The target is a DUF995 domain-containing protein from Burkholderiaceae.

Target sequence: MIGVLLLAGAALAQTSPANKPIESTHRAGPNGLEGWIESYPFEDGQSYPTTLVIAQGRYVIRRIKGDPFVWRWMFWENGKQVAYQTGSLHFNLWCVLVDIPSGRELAHHDCYRELADDAPAWVKSLQDAR

Starting binder sequence: MSSDRSAFSLQEIRFLFRALEKADEDKRKQILENALDYLEDELESGEFEDEREERRAIRLYAALRALLRAVDDEDFDEYLRAFRRMFR

Modelled complex:
């Protein structure tokens, strides 16, 4: 009974995978990479795109959670990096660049408004991505 | 073509109120102005899936206008909580 608290953490981890998300079309990238969006159901009965999944071969190597949503995304720098939009399209949208091997955020840029002409190339490219 | 959601969903409204709760005054003003600009375009277009969505957008618009007028009020959090309950 008492050991349950530590095992309850493990048991909760065991039960969390029962909820299956809706997957977008998987997009192939360089070097055997692929990526897709997972959308999860919310209380209003709709599914929302919350997670960008990056895999290589048969292994998921990154799961990037939006704050709270992920919209457009693309591979960058020949698959060393991934760029994605997060937030709300209605009032607050950020573009984020992540190093895939480390998972570290490399840069972010406000992308809610029209981009300045001198905005970074990866931000401009992400604006046209699917 | 439309890669974006057109109307504020309930979850996006909850995110909006949470973002306003966490933000300082300058960020609150930016968020409110952005959301109001979007809602004005949405309401003028009339491109709602149903009447319930349109009524929700009208109610949200009125609430956000009131919040923007009170953005520098020390009681902002009280107003925010009151309006948030209207959208539960």
């Amino acid at each position: 009974m008492i050991g349950v608290l530590l095992l309850a953490g493990a048991a909760l981890a065991q039960t969390s995978p029962a909820n299956k998300p809706i997957e977008s079309t998987h997009r192939a990238g360089p070097n055997g990479l692929e990526g897709w969006i997972e959308s999860y159901p919310f209380e209003d009965g709709q599914s929302y795109p919350t997670t960008l999944v990056i895999a290589q071969g048969r292994y998921v190597i990154r799961r990037i959670k939006g704050d709270p949503f992920v919209w457009r995304w693309m591979f960058w720098e020949n698959g060393k990096q991934v760029a994605y939009q997060t937030g709300s399209l209605h009032f607050n949208l950020w573009c984020v660049l992540v190093d895939i091997p480390s998972g570290r955020e490399l840069a972010h840029h406000d992308c809610y408004r029209e981009l300045a002409d001198d905005a970074p190339a990866w931000v401009k490219s992400l604006q046209d991505a699917r | 073509m439309s890669s974006d959601r057109s109307a504020f969903s309930l979850q996006e409204i909850r995110f909006l109120f949470r973002a306003l709760e966490k933000a300082d005054e300058d960020k609150r003003k930016q968020i409110l102005e952005n959301a109001l600009d979007y809602l004005e375009d949405e309401l003028e277009s009339g491109e709602f899936e149903d009447e319930r969505e349109e009524r929700r957008a009208i109610r949200l618009y009125a609430a956000l206008r009131a919040l923007l007028r009170a953005v520098d009020d020390e009681d902002f959090d009280e107003y925010l909580r009151a309006f948030r309950r209207m959208f539960r």

All structures and binding effects here were computed rather than measured, and they could be mistaken.

The first variant changed Phe8 to Ser in the binder's N-terminal loop, and its predicted binding outlook was strongly negative. Phe8 had rested against the target's His90 and Phe91. With serine, no reliable pose emerged, suggesting that a small polar side chain could not replace that hydrophobic cover.

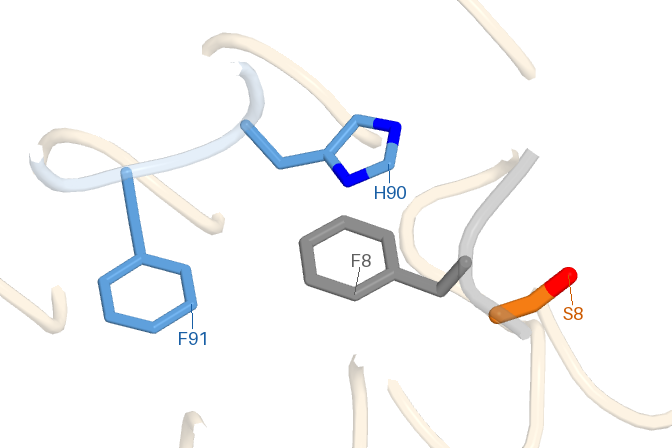
Phe8 to Ser, laid onto the earlier pose near His90 and Phe91, with the old side chain gray, the new one orange and target residues blue. Dashes in these pictures mark polar contacts in a single prediction; the text follows the consensus of the predictions, so the two can differ.

Here was the deal with Gln11 to Pro in helix 1, plus Gln30 to Arg and Tyr38 to Phe in helix 2: the variant was predicted to bind better. Pro11 kept the packing on the target's Phe42 and Tyr48 and added Asp44. Arg30 turned a glancing contact with the target's Asp110 into a salt bridge, while Phe38 stayed against its His90. All three were carried forward, their separate contributions unknown.

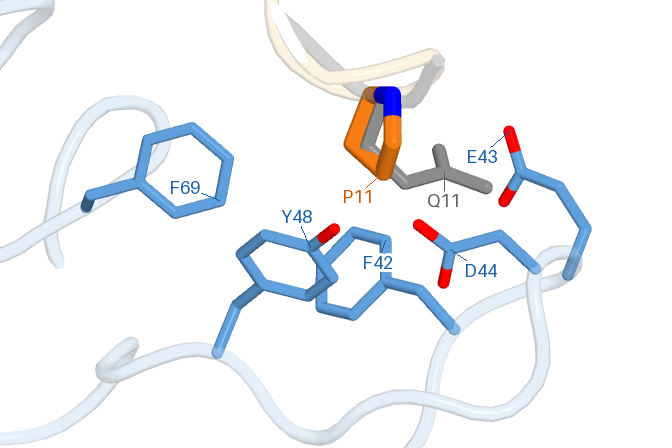
Gln11 to Pro near the target's Phe42, Asp44 and Tyr48.

Changing Ser6 to Lys in the loop and Phe15 to Tyr in helix 1 seemed to help predicted binding. Lys6 only grazed the target's His90. Tyr15 preserved the ring's contacts with target residues Asp67, Pro68, Gly87, Ser88 and Phe91, and added a hydrogen bond to Asn92, a plausible benefit of its hydroxyl. Both substitutions were kept.

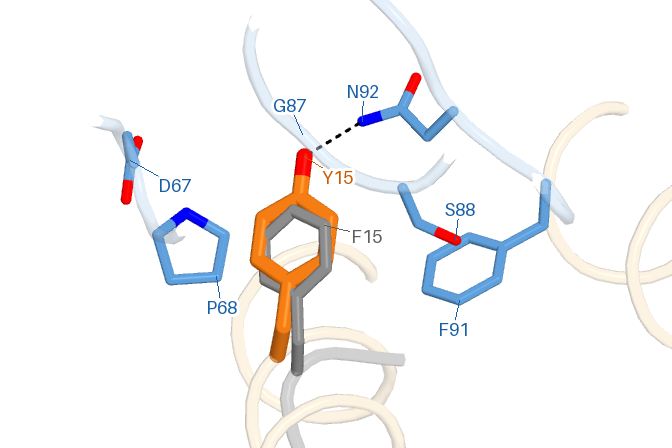
Phe15 to Tyr among the target's Asp67, Pro68, Phe91 and Asn92.

Engineered into the best design so far, Lys6 to Glu, Pro11 to Ala and Tyr15 to Phe greatly loosened predicted binding. Glu6 made a backbone hydrogen bond to the target's His90, but Ala11 lost proline's contact with target Phe69, and Phe15 could not hydrogen-bond to Asn92. The binder's Glu12 also let go of the target's Ser88 and Phe91. These losses may have added up.

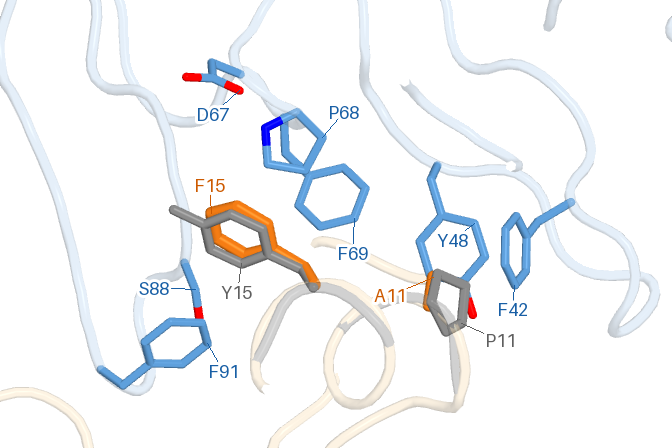
Tyr15 to Phe and Pro11 to Ala near the target's Phe42, Tyr48, Phe69 and Phe91, with the old binder laid onto the new pose.

For Glu12 to Leu in helix 1 with Ile31 to Val in helix 2, the computed outlook was much poorer. Glu12 had hydrogen-bonded to the target's Ser88 and His90, which leucine's side chain cannot do, and Leu12 lay against Phe69 instead. The shorter Val31 lost contact with target Phe91, and the pose shifted. Either substitution could have unsettled it.

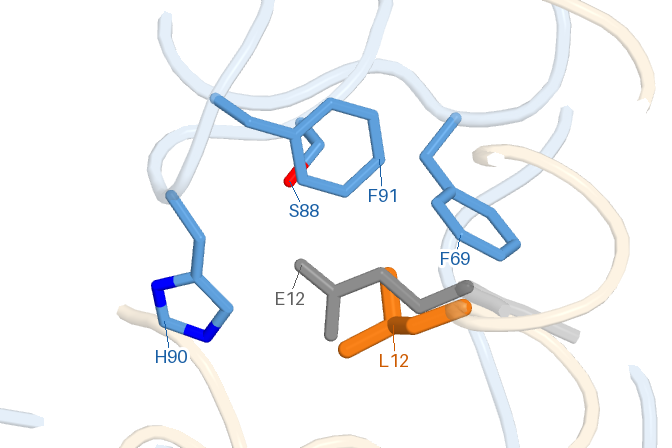
Glu12 to Leu near the target's Phe69, Ser88 and His90.

The story with Ser2 to Met in the loop and Arg18 to Lys in helix 1 was weaker predicted binding. Met2 found the target's Trp71, but Lys18 lost the salt bridge that arginine had made with its Asp67. Keeping the charge did not keep the contact, perhaps because lysine lacks arginine's reach and broad hydrogen-bonding tip.

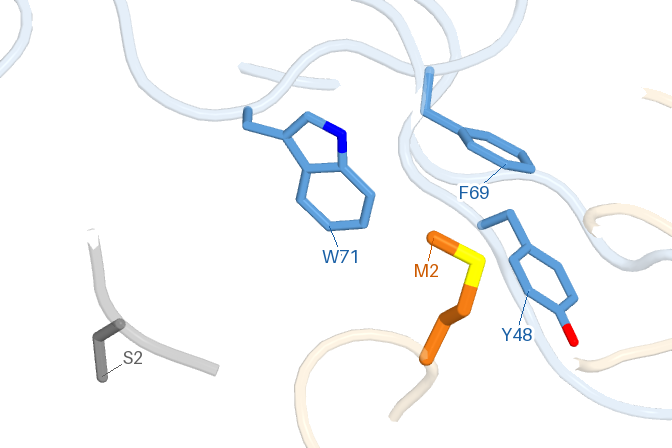
Ser2 to Met near the target's Trp71, with the old binder laid onto the new pose.

Pro11 to Tyr, together with Ala35 to Lys and Phe38 to Glu in helix 2, appeared to hurt predicted binding badly. On the target, Tyr11 reached Pro68, Lys35 still touched Phe91, and Glu38 gained a hydrogen bond to His90. However, the binder's Phe8 came away from the target's His90 and Phe91. Added bulk or charge may have disturbed the fit around those rings.

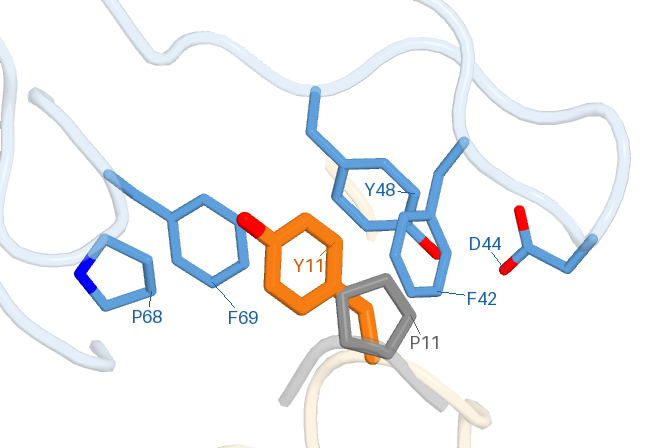
Pro11 to Tyr near the target's Phe42, Tyr48, Pro68 and Phe69.

Introduced alone, the loop substitution Phe8 to Met tightened predicted binding. Methionine held on to the target's Phe91 but no longer packed against His90, so the contacts did not explain the gain. Given the serine result, the position probably needed a sizeable hydrophobic group, and a flexible one may have fitted more easily. Met8 was retained.

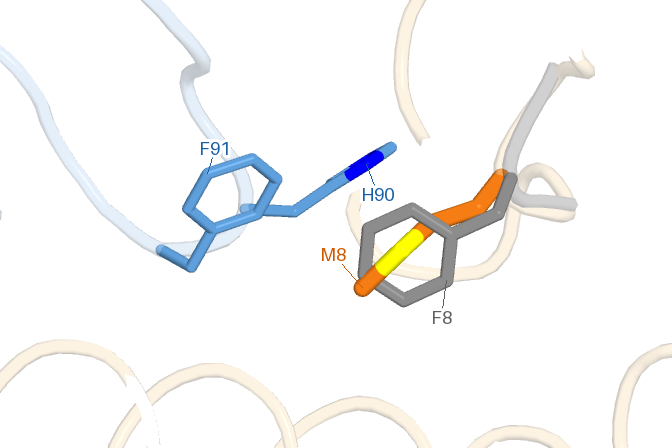
Phe8 to Met beside the target's His90 and Phe91.

Ser3 to Thr and Ala7 to Arg in the loop, combined with Tyr15 to Trp, had a sharply negative predicted outlook. Thr3 met the target's Trp71, and Arg7 brushed its His90. Trp15 hydrogen-bonded to target Asp67 instead of Asn92 and lost Gly87, while the binder's Arg18 lost its salt bridge to Asp67. The larger ring may have crowded this site, though it was not tested alone.

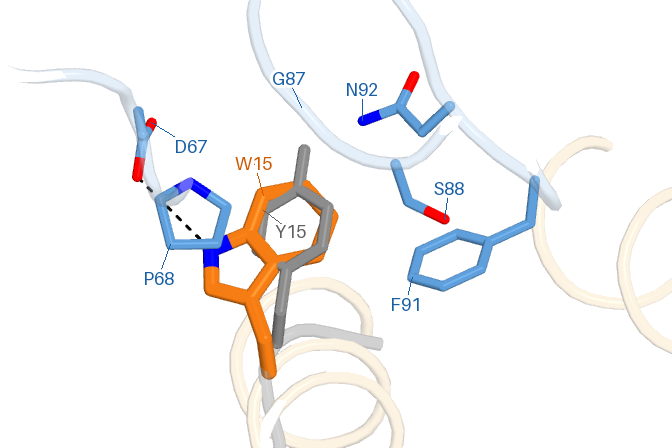
Tyr15 to Trp among the target's Asp67, Gly87, Phe91 and Asn92.

Here was how Arg14 to Ala in helix 1 fared: predicted binding stayed about the same. The salt bridge to the target's Glu43 disappeared, while the binder's Met8 gained contact with target His90. Either the bridge was worth little, as is common where water competes, or the new packing offset it. Arg14 stayed.

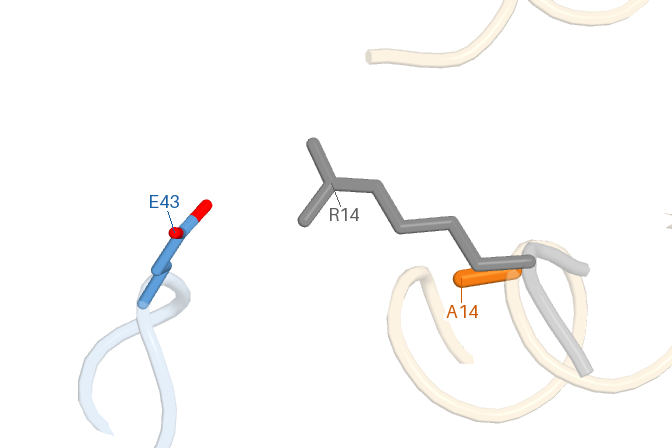
Arg14 to Ala near the target's Glu43.

The loop substitutions Ser3 to Glu, Asp4 to Glu and Ala7 to Pro seemed to improve predicted binding. Positions 3 and 4 had only skimmed the target's His90. Now both made backbone hydrogen bonds to it, as did Lys6, and the glutamates lay against the target's Trp71 and Leu89, respectively. Pro7 made little contact but may have stiffened the loop, so shape possibly mattered more than charge. All three were carried forward.

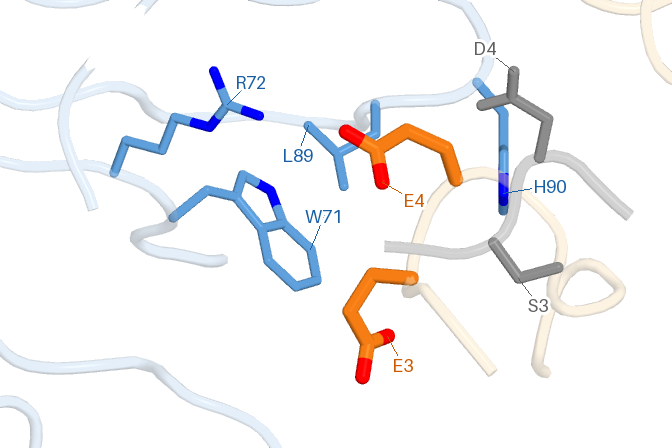
Ser3 to Glu and Asp4 to Glu near the target's Trp71, Leu89 and His90.

Built into the best design so far, Glu4 to Phe and Phe38 to Tyr weakened predicted binding. Tyr38 packed on the target's His90 as before, but Phe4 made no lasting contact. The binder's Glu3 and Lys6 also lost their backbone bonds to His90, and Glu3 left target Trp71. This pointed to a displaced loop as the likelier cause.

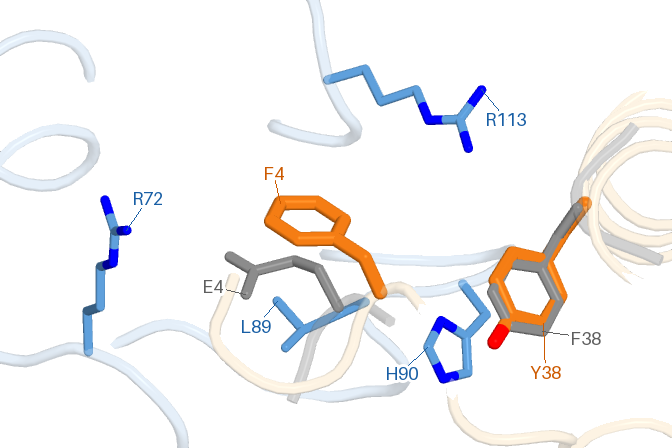
Glu4 to Phe and Phe38 to Tyr near the target's Leu89 and His90.

The predicted outlook for Glu3 to Met with Tyr15 to Phe was negative. Met3 touched the target's Tyr48 and Trp71 but gave up the backbone bond to His90. Phe15 remained well packed, yet again lacked the bond to target Asn92. That recurring loss supported a role for the tyrosine hydroxyl without isolating it.

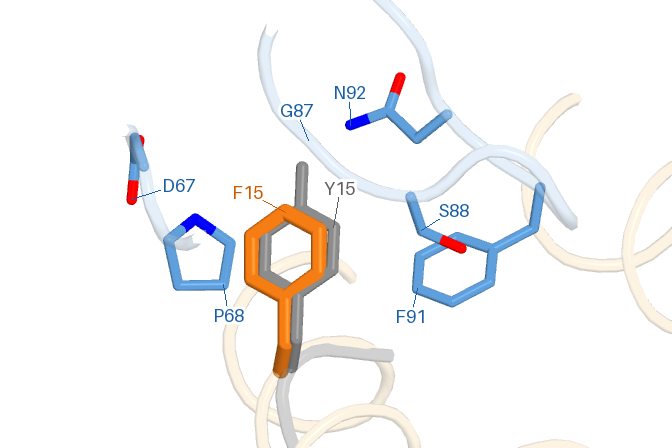
Tyr15 to Phe near the target's Pro68, Phe91 and Asn92.

The upshot of Arg5 to Asp in the loop and Ala19 to Gln in helix 1 was stronger predicted binding. Neither Arg5 nor Asp5 held a stable contact at this stage. Gln19 hydrogen-bonded to the target's Asn92, which alanine had scarcely reached. Helix 1 also gained packing on the target's Phe42 and Phe69, though a few contacts elsewhere lapsed. The new amide pairing plausibly contributed, and both substitutions were kept.

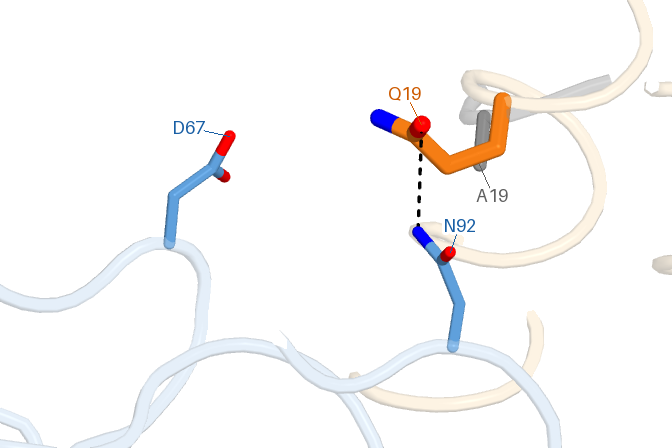
Ala19 to Gln near the target's Asp67 and Asn92.

Tyr61 to Lys in helix 3 and Tyr79 to Val in helix 4 seemed to do little to predicted binding. Neither position engaged the target before or after, which probably explained the indifference. The tyrosines stayed.

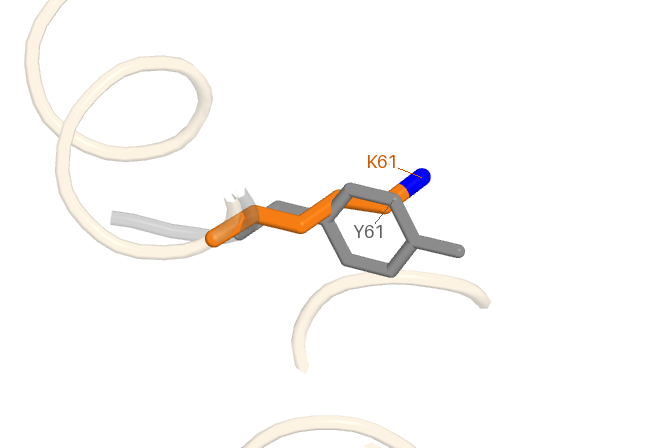
Tyr61 to Lys, with no target residue close enough to draw.

Placed in the best design so far, Glu12 to Asp and Phe38 to Arg loosened predicted binding. The shorter Asp12 kept the hydrogen bond to the target's Ser88 but lost the one to His90, along with its packing on both. Arg38 still touched target His90, while the binder's Glu4 lost its backbone bond there. Glutamate's reach probably mattered, although the arginine may have shared the blame.

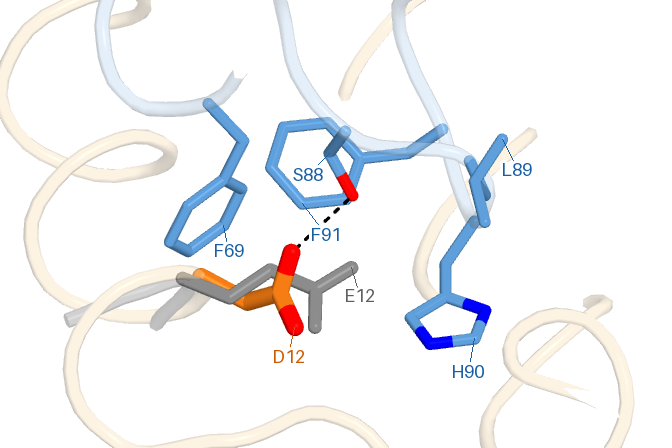
Glu12 to Asp near the target's Ser88 and His90.

The best design overall was the variant that introduced Asp5 and Gln19. It also carried Glu3, Glu4, Lys6, Pro7, Met8, Pro11, Tyr15, Arg30 and Phe38, and was predicted to bind far better than the starting design, with a confidently modelled interface.

Final binder sequence: MSEEDKPMSLPEIRYLFRQLEKADEDKRKRILENALDFLEDELESGEFEDEREERRAIRLYAALRALLRAVDDEDFDEYLRAFRRMFR

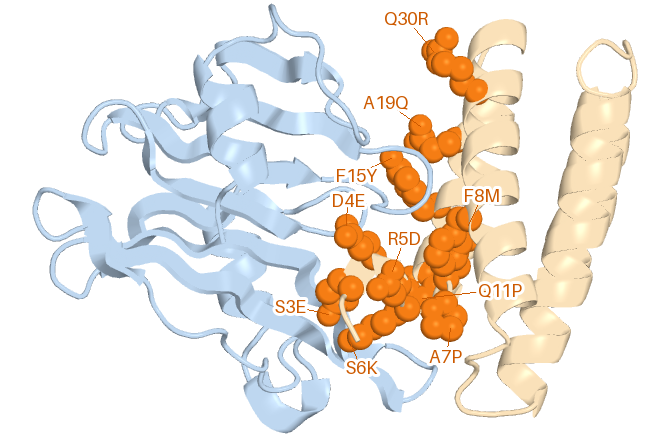
The whole final complex, with the target pale blue, the binder pale orange and side chains that differ from the start as orange spheres.

The predictions favored a binder that enclosed the target's loop from Gly87 to Asn92. Nonpolar side chains at binder positions 8, 16, 31, 35 and 38 covered the target's His90 and Phe91, with methionine preferred at 8. Polar partners completed the fit: Glu12 for the target's Ser88 and His90, Tyr15 and Gln19 for its Asn92, Asn34 for its Phe91 backbone, and Arg18 for its Asp67. The favored designs also placed a compact Pro11 against the target's Phe42, Tyr48 and Phe69, and offered N-terminal backbone hydrogen bonds to its His90.

The clearest thing to avoid was a small polar residue at binder position 8. Judging from combined substitutions, the predictions also disfavored shortening Glu12 or making it nonpolar, replacing Tyr15 with Phe or Trp, exchanging Arg18 for Lys, putting an aromatic ring at 4 or 11, and placing charge at 35 or 38. Positions 14, 61 and 79 tolerated the substitutions tried.